# Antibody recognition of the NSUN6 PUA domain

The target was the PUA domain of human tRNA (cytosine(72)-C(5))-methyltransferase NSUN6: QCEAIVGAQCGNAVLRGAHVYAPGIVSASQFMKAGDVISVYSDIKGKCKKGAKEFDGTKVFLGNGISELSRKEIFSGLPELKGMGIRMTEPVY

The starting Fv had these heavy (HC) and light (LC) chains, each numbered sequentially: VH: QVQLVQSGAEVKKPGASVKVSCKAFGYTFTSLFIHWVRQAPGQGLEWVGWINPEKGTTNYAQKFQGRVTMTRDTSISTAYMELSRLRSDDTAVYYCAREAYEGSPPAIWGQGTMVTVSS VL: DIQMTQSPSSVSASVGDRVTIACRASESIEPLLNWYQQRPGKAPQLLIYAADNLASGVPSRFSGSGSGTDFTLTINSLQPEDFATYYCQQVGVLTFTFGGGTKLEIK

Structure prediction before any mutation:
């Protein structure tokens, strides 16, 4: 199952009931496509590099969601792409 | 442009309630949390609470629990904060502020609403 | 709730000086700390998020550092427009806490 890593402050918002917006995504699996079920993690130490395809450092599972955007769309560099990136469907809380 | 516009100044007596509004422009109102932060004259910033406009869920600082109610009306993109049983030490400027998409706390602030409580 | 202690409560400095402001948390908060600038009569503005990330449009003379319980804001080469009060803010899961503020005055 594809994974996405969010920044720690984005992760705290998710724990309060937020969805994941594209700017909050630090890393996503190489083949993540819109409609995929995604395992969402928080990079609580801020060690994940923007645009990484995987991260095996310290992370905390936040739950599952459905991607609204592909990896390519998230990391394309388009400045207007600020919409929902992952809709949380099975949060851990 | 992204903007939060607050209701005008209020003067209240002790024991009354006040309801401050915060109208959002330039983004999808339900997408991002709204915080309320107050500042008494000459004093520092004090977090009051947040509201999730999508779900209507809230959380308040312990100090305000039982006296504050935060609501919203999504049809007019407006958040509200009501503070009841007012005391003179509730005199402050009350700000609403919106989170950033990165989940960072308040990045876009309203202009503030002065609430004066005097006997 | 986490307690945030800012020091000093005020500082006087000249244009061109390097100024450092400290913020201490009562328990470890990892990098979840923000810094705000508030000019007199204005709403606060976000300067730094997650300890060391500059917010959009913030001049590079501002920097943040720290982790755990001890955090600093540094202004390199102080400018006249930097006369303001600075607040740190802890970002929790459910709650948020501001420090008491540091007033920066120009000599």
């Amino acid at each position: 199952q594809c994974e996405a890593i969010v920044g720690a402050q984005c992760g705290n918002a998710v724990l309060r009931g937020a969805h994941v917006y594209a700017p909050g995504i630090v890393s996503a699996s190489q083949f993540m496509k819109a409609g995929d079920v995604i395992s969402v993690y928080s990079d609580i130490k801020g060690k994940c590099k923007k645009g990484a395809k995987e991260f095996d450092g310290t992370k905390v599972f936040l739950g599952n969601g459905i991607s609204e955007l592909s990896r390519k769309e998230i990391f394309s560099g388009l400045p207007e792409l600020k919409g929902m990136g992952i809709r949380m469907t099975e949060p851990v809380y | 442009q992204v903007q939060l516009v607050q209701s005008g100044a209020e003067v209240k007596k002790p024991g009354a309630s006040v309801k401050v509004s915060c109208k959002a422009f330039g983004y999808t109102f339900t997408s991002l949390f709204i915080h309320w932060v107050r500042q008494a004259p000459g004093q520092g910033l004090e977090w009051v609470g947040w509201i999730n406009p999508e779900k209507g869920t809230t959380n308040y600082a312990q100090k305000f629990q039982g006296r504050v109610t935060m609501t919203r009306d999504t049809s007019i993109s407006t958040a509200y904060m009501e503070l009841s049983r007012l005391r003179s030490d509730d005199t402050a400027v009350y700000y609403c502020a919106r989170e950033a998409y990165e989940g960072s706390p308040p990045a876009i602030w309203g202009q503030g609403t002065m609430v004066t409580v005097s006997s | 709730d986490i307690q945030m202690t800012q020091s000093p409560s005020s500082v006087s400095a000249s244009v061109g000086d390097r100024v450092t402001i400290a913020c201490r948390a009562s328990e470890s908060i990892e990098p979840l700390l923000n810094w705000y600038q508030q000019r007199p009569g204005k709403a606060p503005q976000l300067l730094i998020y997650a300890a060391d990330n500059l917010a959009s449009g913030v001049p590079s003379r501002f920097s943040g550092s720290g982790s755990g319980t001890d955090f600093t804001l540094t202004i390199n080469s102080l400018q006249p427009e930097d006369f303001a009060t600075y607040y740190c803010q802890q970002v929790g899961v459910l709650t948020f806490t501001f420090g008491g503020g540091t007033k920066l005055e120009i000599k």

All structures and changes in binding were predicted by computation, and none was checked experimentally.

## The loops facing target Tyr21, Gly17 and Lys45

HC Pro105Glu, in CDR-H3, was predicted to leave the stability of the complex about unchanged. The proline had only grazed target Gln9, whereas the glutamate hydrogen-bonded to target Tyr21 and lay against Pro23 and Glu80. Hydrogen bonds lost from HC Ser31 and Glu54 may have offset this gain. The starting design remained the reference, the best so far.

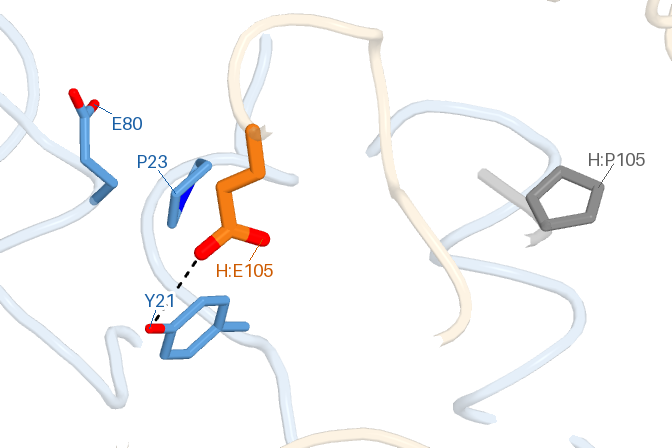
HC Pro105Glu near target Tyr21, Pro23 and Glu80, with the old binder overlaid on the new pose (old side chain gray, new orange, target blue). Dashes in these pictures mark polar contacts in a single prediction; a bond that most other predictions lack is treated as absent in the text.

Versus the reference, HC Glu99Asp with LC Pro31Trp/Asn34Leu was computed to bind worse. The aspartate kept the salt bridge to target Arg16, and the tryptophan covered target Ile44 and Lys45. Leucine, however, could not reproduce the asparagine's hydrogen bond to target Gln9, and the pose shifted.

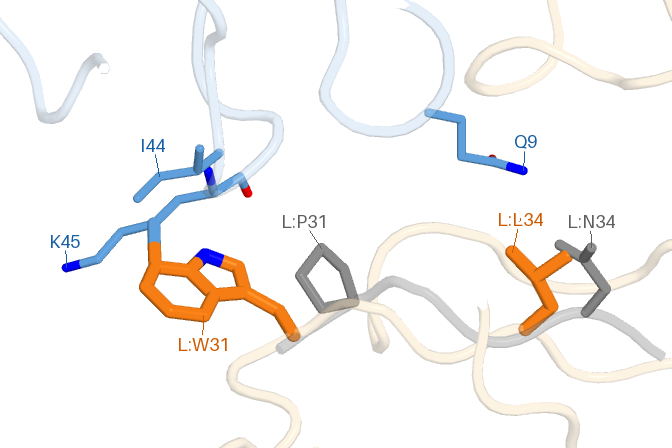
LC Pro31Trp/Asn34Leu beside target Gln9, Ile44 and Lys45.

HC Glu54Arg/Lys55Leu with LC Pro31Ile was, by prediction, probably a better binder and became the reference. In CDR-H2, the arginine rested on target His19, formerly the glutamate's hydrogen-bond partner, and took over the lysine's bond to the target Gly17 backbone. In CDR-L1, isoleucine supplied nonpolar contact with target Ala8 and Lys45 where proline had offered little. Either loop could have been responsible.

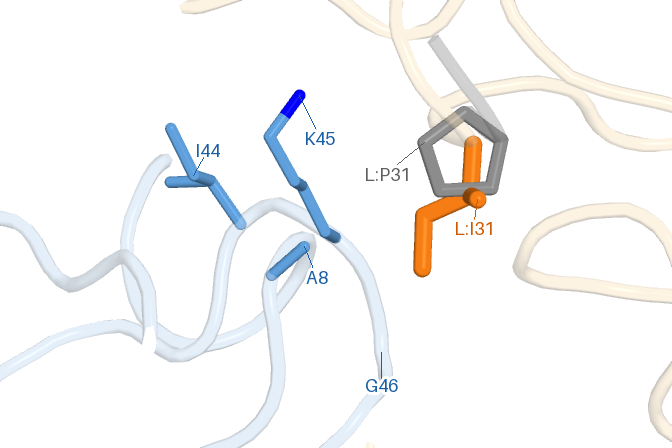
LC Pro31Ile among target Ala8, Ile44, Lys45 and Gly46.

One would expect the HC Ser104Met design to bind more weakly than this reference. The serine had sat against target Tyr21, but methionine found no lasting partner, suggesting that this CDR-H3 position suited a small side chain.

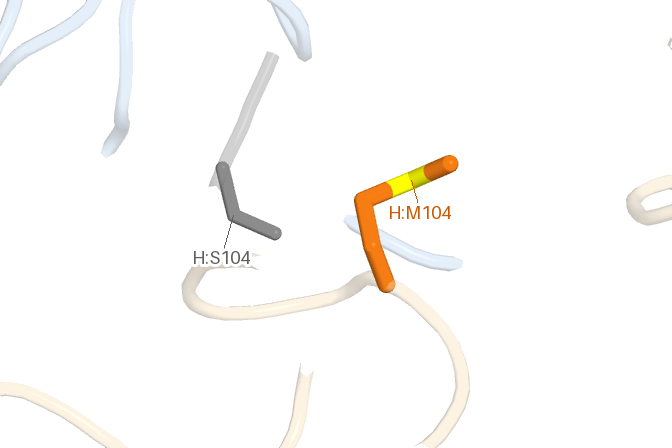
HC Ser104Met, with the old binder overlaid on the new pose.

HC Ser31Val/Leu55Asn/Tyr101Trp left the modelled complex about as stable as before. Tryptophan covered the same target surface as tyrosine, including Ala13, Ala18 and Tyr21, but lacked its hydrogen bond to the His19 backbone. Valine added contact with target Tyr21, while asparagine made no steady contact.

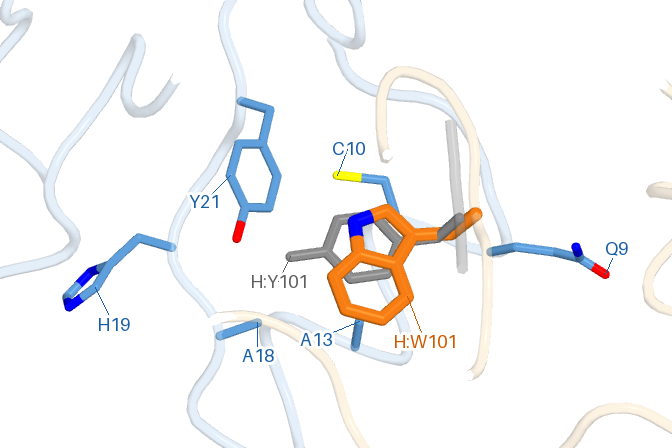
HC Tyr101Trp with target Gln9, Cys10, Ala13, Ala18, His19 and Tyr21.

Against the reference, HC Ser31Asp was predicted to bind about equally well. This CDR-H1 residue lost its backbone hydrogen bond to target Tyr21 and retained only a glancing contact, apparently at little cost.

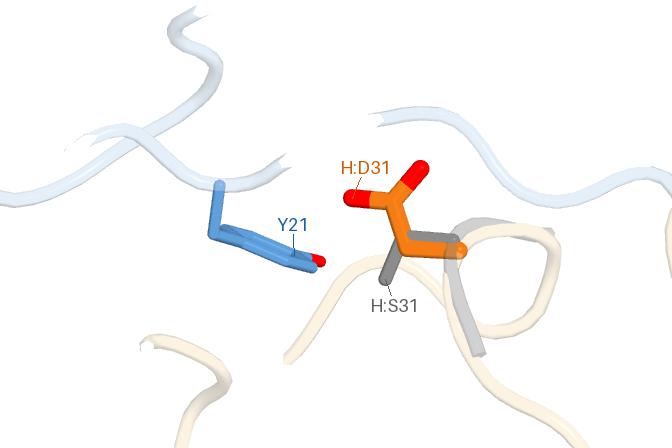
HC Ser31Asp beside target Tyr21.

## Around the helix bearing target Gln9 and Asn12

HC Ser31Asp/Pro105Glu with LC Leu32Asn was computed to be probably a slightly better binder and became the reference. The asparagine exchanged leucine's packing against target Ala8, Gln9 and Asn12 for a hydrogen bond to Asn12. The aspartate now bonded to target Tyr21 through both backbone and side chain, while the glutamate gave up proline's contact with that ring. Both HC replacements had been neutral alone, which pointed to the asparagine or a joint effect.

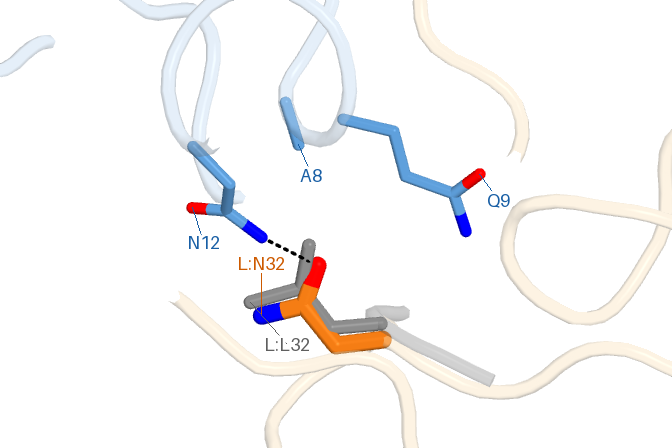
LC Leu32Asn facing target Ala8, Gln9 and Asn12.

The LC Glu30Tyr/Asn32His/Val91Asn design would be expected to bind far more weakly than the reference. Histidine bonded to target Gln9 in place of Asn12, LC Asn91 replaced valine's packing against Gln9 with another hydrogen bond, and the tyrosine merely brushed target Ile44. The new polar contacts perhaps failed to repay the cost of shedding water.

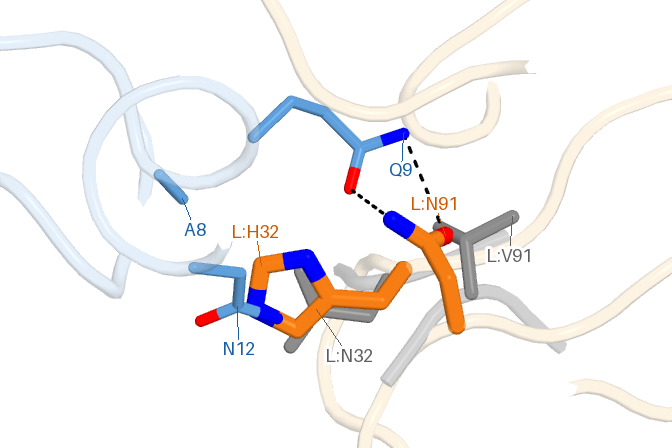
LC Asn32His/Val91Asn near target Ala8, Gln9 and Asn12.

LC Ala50Tyr, in CDR-L2, was predicted to destabilize the complex greatly. Alanine had scarcely reached target Gln9; tyrosine pressed against target Gly7 and Gln9 and bonded to the Cys10 backbone. Meanwhile LC Asn32 lost its bond to target Asn12, so the ring plausibly crowded the helix and disturbed the neighboring fit.

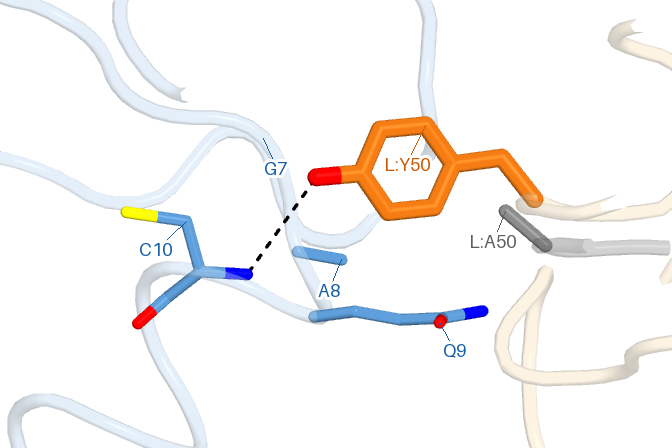
LC Ala50Tyr beside target Gly7, Ala8, Gln9 and Cys10.

Relative to the reference, HC Pro106Phe was modelled as binding slightly better and was carried forward. Neither residue made steady target contact, but the HC Glu105 backbone gained a hydrogen bond to target Gln9, and LC Phe96 met target Arg16. The benefit was presumably indirect, perhaps from releasing proline's constraint on CDR-H3.

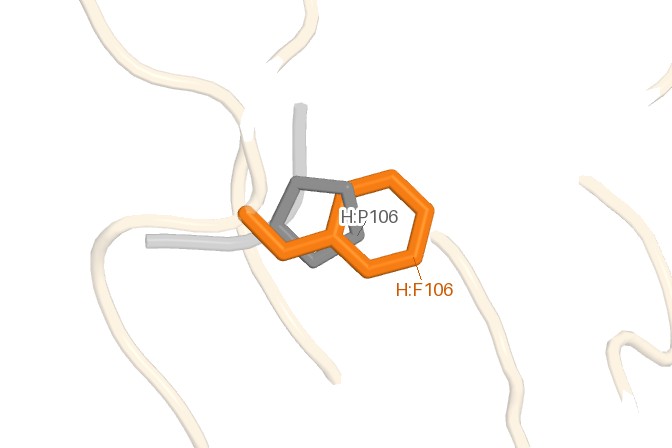
HC Pro106Phe, with no target residue near enough to draw.

HC Ala100Ser/Glu105Ala with LC Ile31Val was, by prediction, probably neutral. HC position 100 stayed out of contact, the new alanine lacked glutamate's backbone bond to target Gln9, and the shorter valine kept target Lys45 but lost Ala8. A salt bridge from LC Glu30 to target Lys45 may have compensated.

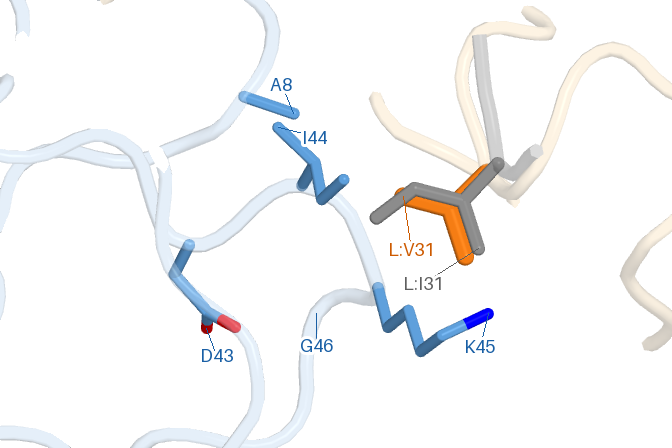
LC Ile31Val near target Ala8, Ile44 and Lys45.

## The tip of CDR-H3

One would expect HC Arg54Leu/Glu102Ile/Gly103Phe to bind much more weakly than the reference. Phenylalanine reached target Cys10, Ala13, Ala18 and Tyr21 where glycine had made little contact, and isoleucine added target Gly24. Yet leucine lost arginine's bond to target Gly17, and HC Ser104 lost bonds to target Gln9 and Arg16. The added bulk may have distorted the loop.

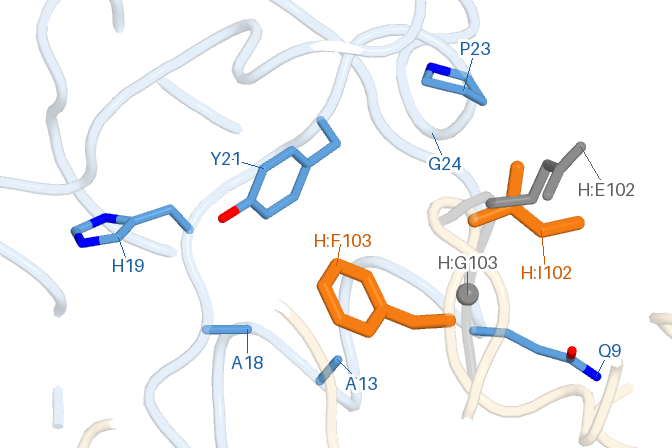
HC Glu102Ile/Gly103Phe with target Ala13, Ala18, Tyr21, Pro23 and Gly24.

HC Gly103Gln/Ser104Leu with LC Ile31Met strongly destabilized the modelled complex. In this reference, the serine hydrogen-bonded to target Arg16 and the Gln9 backbone; leucine, lacking a hydroxyl, only leaned on Gln9. The glutamine reached target Ala13, but methionine surrendered isoleucine's contacts with target Ala8 and Lys45.

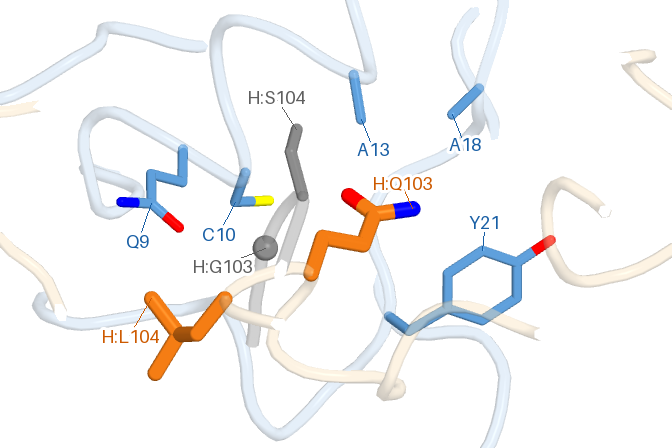
HC Gly103Gln/Ser104Leu near target Gln9, Cys10 and Ala13, with the old binder overlaid on the new pose.

Versus the reference, HC Glu99Asp/Gly103Gln with LC Val93Tyr was predicted to bind far worse. The salt bridge to target Arg16 survived, glutamine reached target Pro23, Gly24 and Lys50, and tyrosine bonded to the target Leu15 backbone. However, HC Tyr101 and Glu102 both left target Pro23. Every design replacing HC Gly103 fared badly, suggesting a need for its smallness or flexibility, although none isolated it.

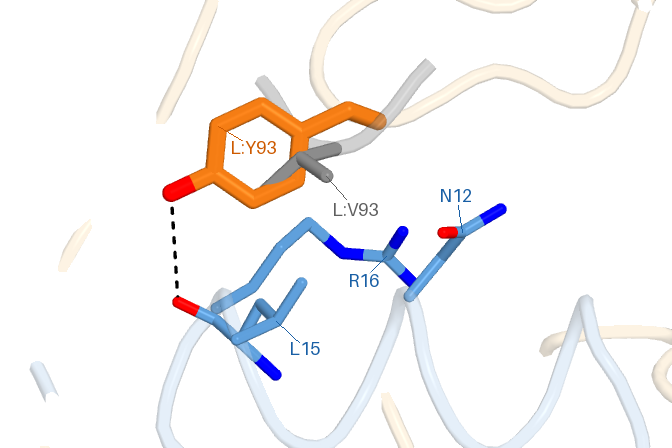
LC Val93Tyr beside target Asn12, Leu15 and Arg16.

## The rim and the partners of target Arg16 and Gln9

HC Arg54Tyr with LC Glu30Leu/Ile31Val was computed to be probably a neutral change. Tyrosine abandoned arginine's contacts with target Gly17 and His19, valine lost target Ala8, and leucine settled against target Ile44. The contacts did not clearly explain why these losses cost so little.

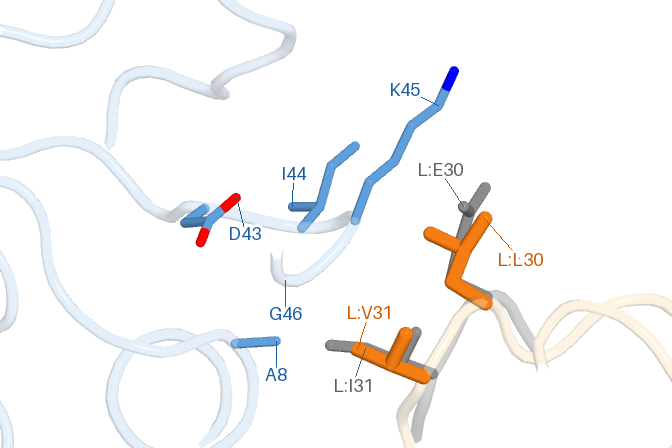
LC Glu30Leu/Ile31Val near target Ala8, Ile44 and Lys45.

HC Phe33Gln with LC Asn34Gln/Val93Glu would be expected to bind about as tightly as the reference. HC Gln33 lost the ring's contact with target Ala18 but stayed against Arg16, hydrogen-bonding to it and to the Ala13 backbone. LC Gln34 preserved the bond to target Gln9, and LC Glu93 still met target Leu15 and Arg16. Polar contacts apparently made up for lost packing.

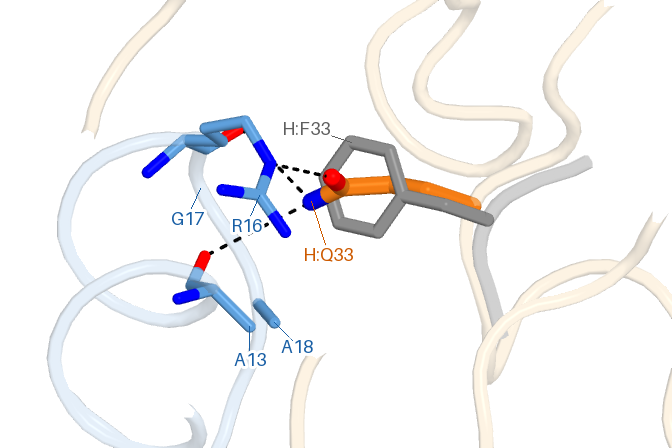
HC Phe33Gln with target Ala13, Arg16, Gly17 and Ala18.

HC Ser104His with LC Asn32Gln/Val91Tyr was predicted to destabilize the complex severely. Histidine extended serine's contacts to target Asn12 and Ala13, glutamine retained the bond to Asn12, and tyrosine added one to target Gln9. Elsewhere, HC Asp31 and Glu105 each lost a hydrogen bond. Three enlarged side chains may have overfilled the space around one helix.

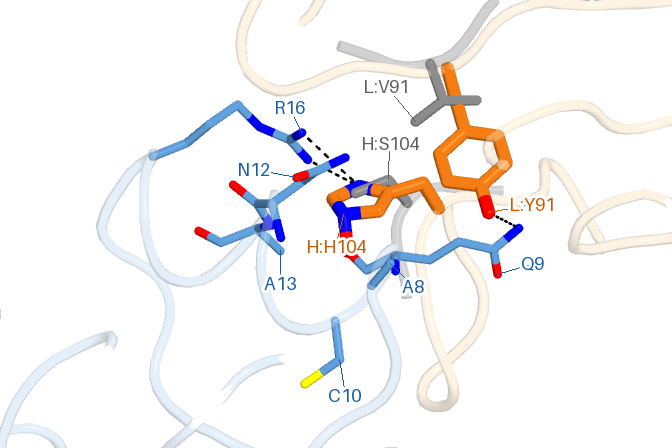
HC Ser104His and LC Val91Tyr around target Gln9, Asn12, Ala13 and Arg16.

Compared with the reference, LC Leu33Thr/Asn34Ser/Val91His was modelled as binding about equally well. All three positions lost contact with target Gln9, including asparagine's hydrogen bond. The histidine backbone bonded to target Asn12, however, and HC Glu102 and LC Tyr49 engaged Gln9, possibly restoring the balance.

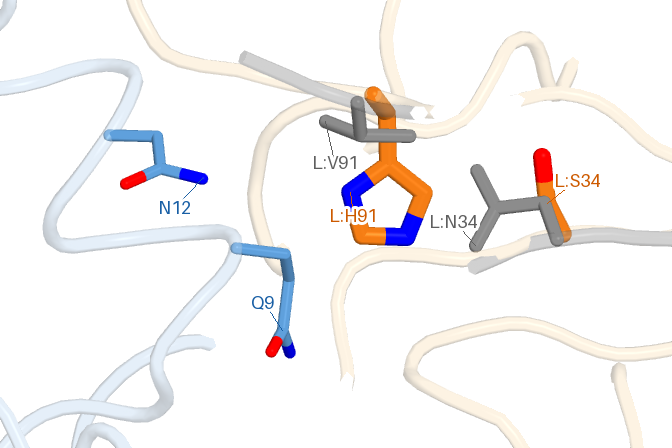
LC Asn34Ser/Val91His near target Gln9 and Asn12.

## The interface as a whole

The best design carried HC Ser31Asp/Glu54Arg/Lys55Leu/Pro105Glu/Pro106Phe and LC Pro31Ile/Leu32Asn. Its interface was modelled with confidence, and it was predicted to bind far better than the starting Fv: VH: QVQLVQSGAEVKKPGASVKVSCKAFGYTFTDLFIHWVRQAPGQGLEWVGWINPRLGTTNYAQKFQGRVTMTRDTSISTAYMELSRLRSDDTAVYYCAREAYEGSEFAIWGQGTMVTVSS VL: DIQMTQSPSSVSASVGDRVTIACRASESIEINLNWYQQRPGKAPQLLIYAADNLASGVPSRFSGSGSGTDFTLTINSLQPEDFATYYCQQVGVLTFTFGGGTKLEIK

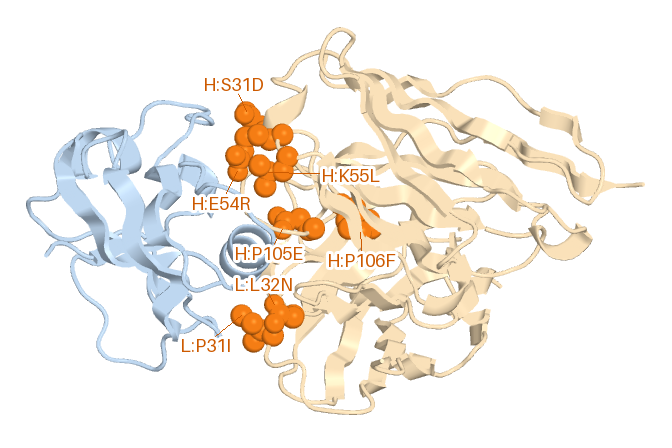
The final complex, with the target pale blue, the binder pale orange and the replaced side chains as orange spheres.

The predictions favored enclosing target Arg16 with a salt bridge from HC Glu99 and the rings of HC Phe33, HC Trp50 and LC Phe96, although glutamine was tolerated at HC position 33 in one combination. Along target Gln9 and Asn12, they favored compact hydrogen-bonding residues, notably HC Ser104 and LC Asn32. HC Asp31 and Tyr101 held target Tyr21, HC Arg54 met target Gly17 and His19, and the branched LC Ile31 covered target Ala8 and Lys45. Phenylalanine at HC position 106 helped slightly without steady target contact.

The clearest replacements to avoid were LC Ala50Tyr and HC Ser104Met, each unfavorable alone. Replacing HC Gly103, shortening HC Glu99 and enlarging LC Asn32 were also disfavored, though only in combinations. Overall, the predictions favored small side chains beside the target helix, even where larger ones made more contacts.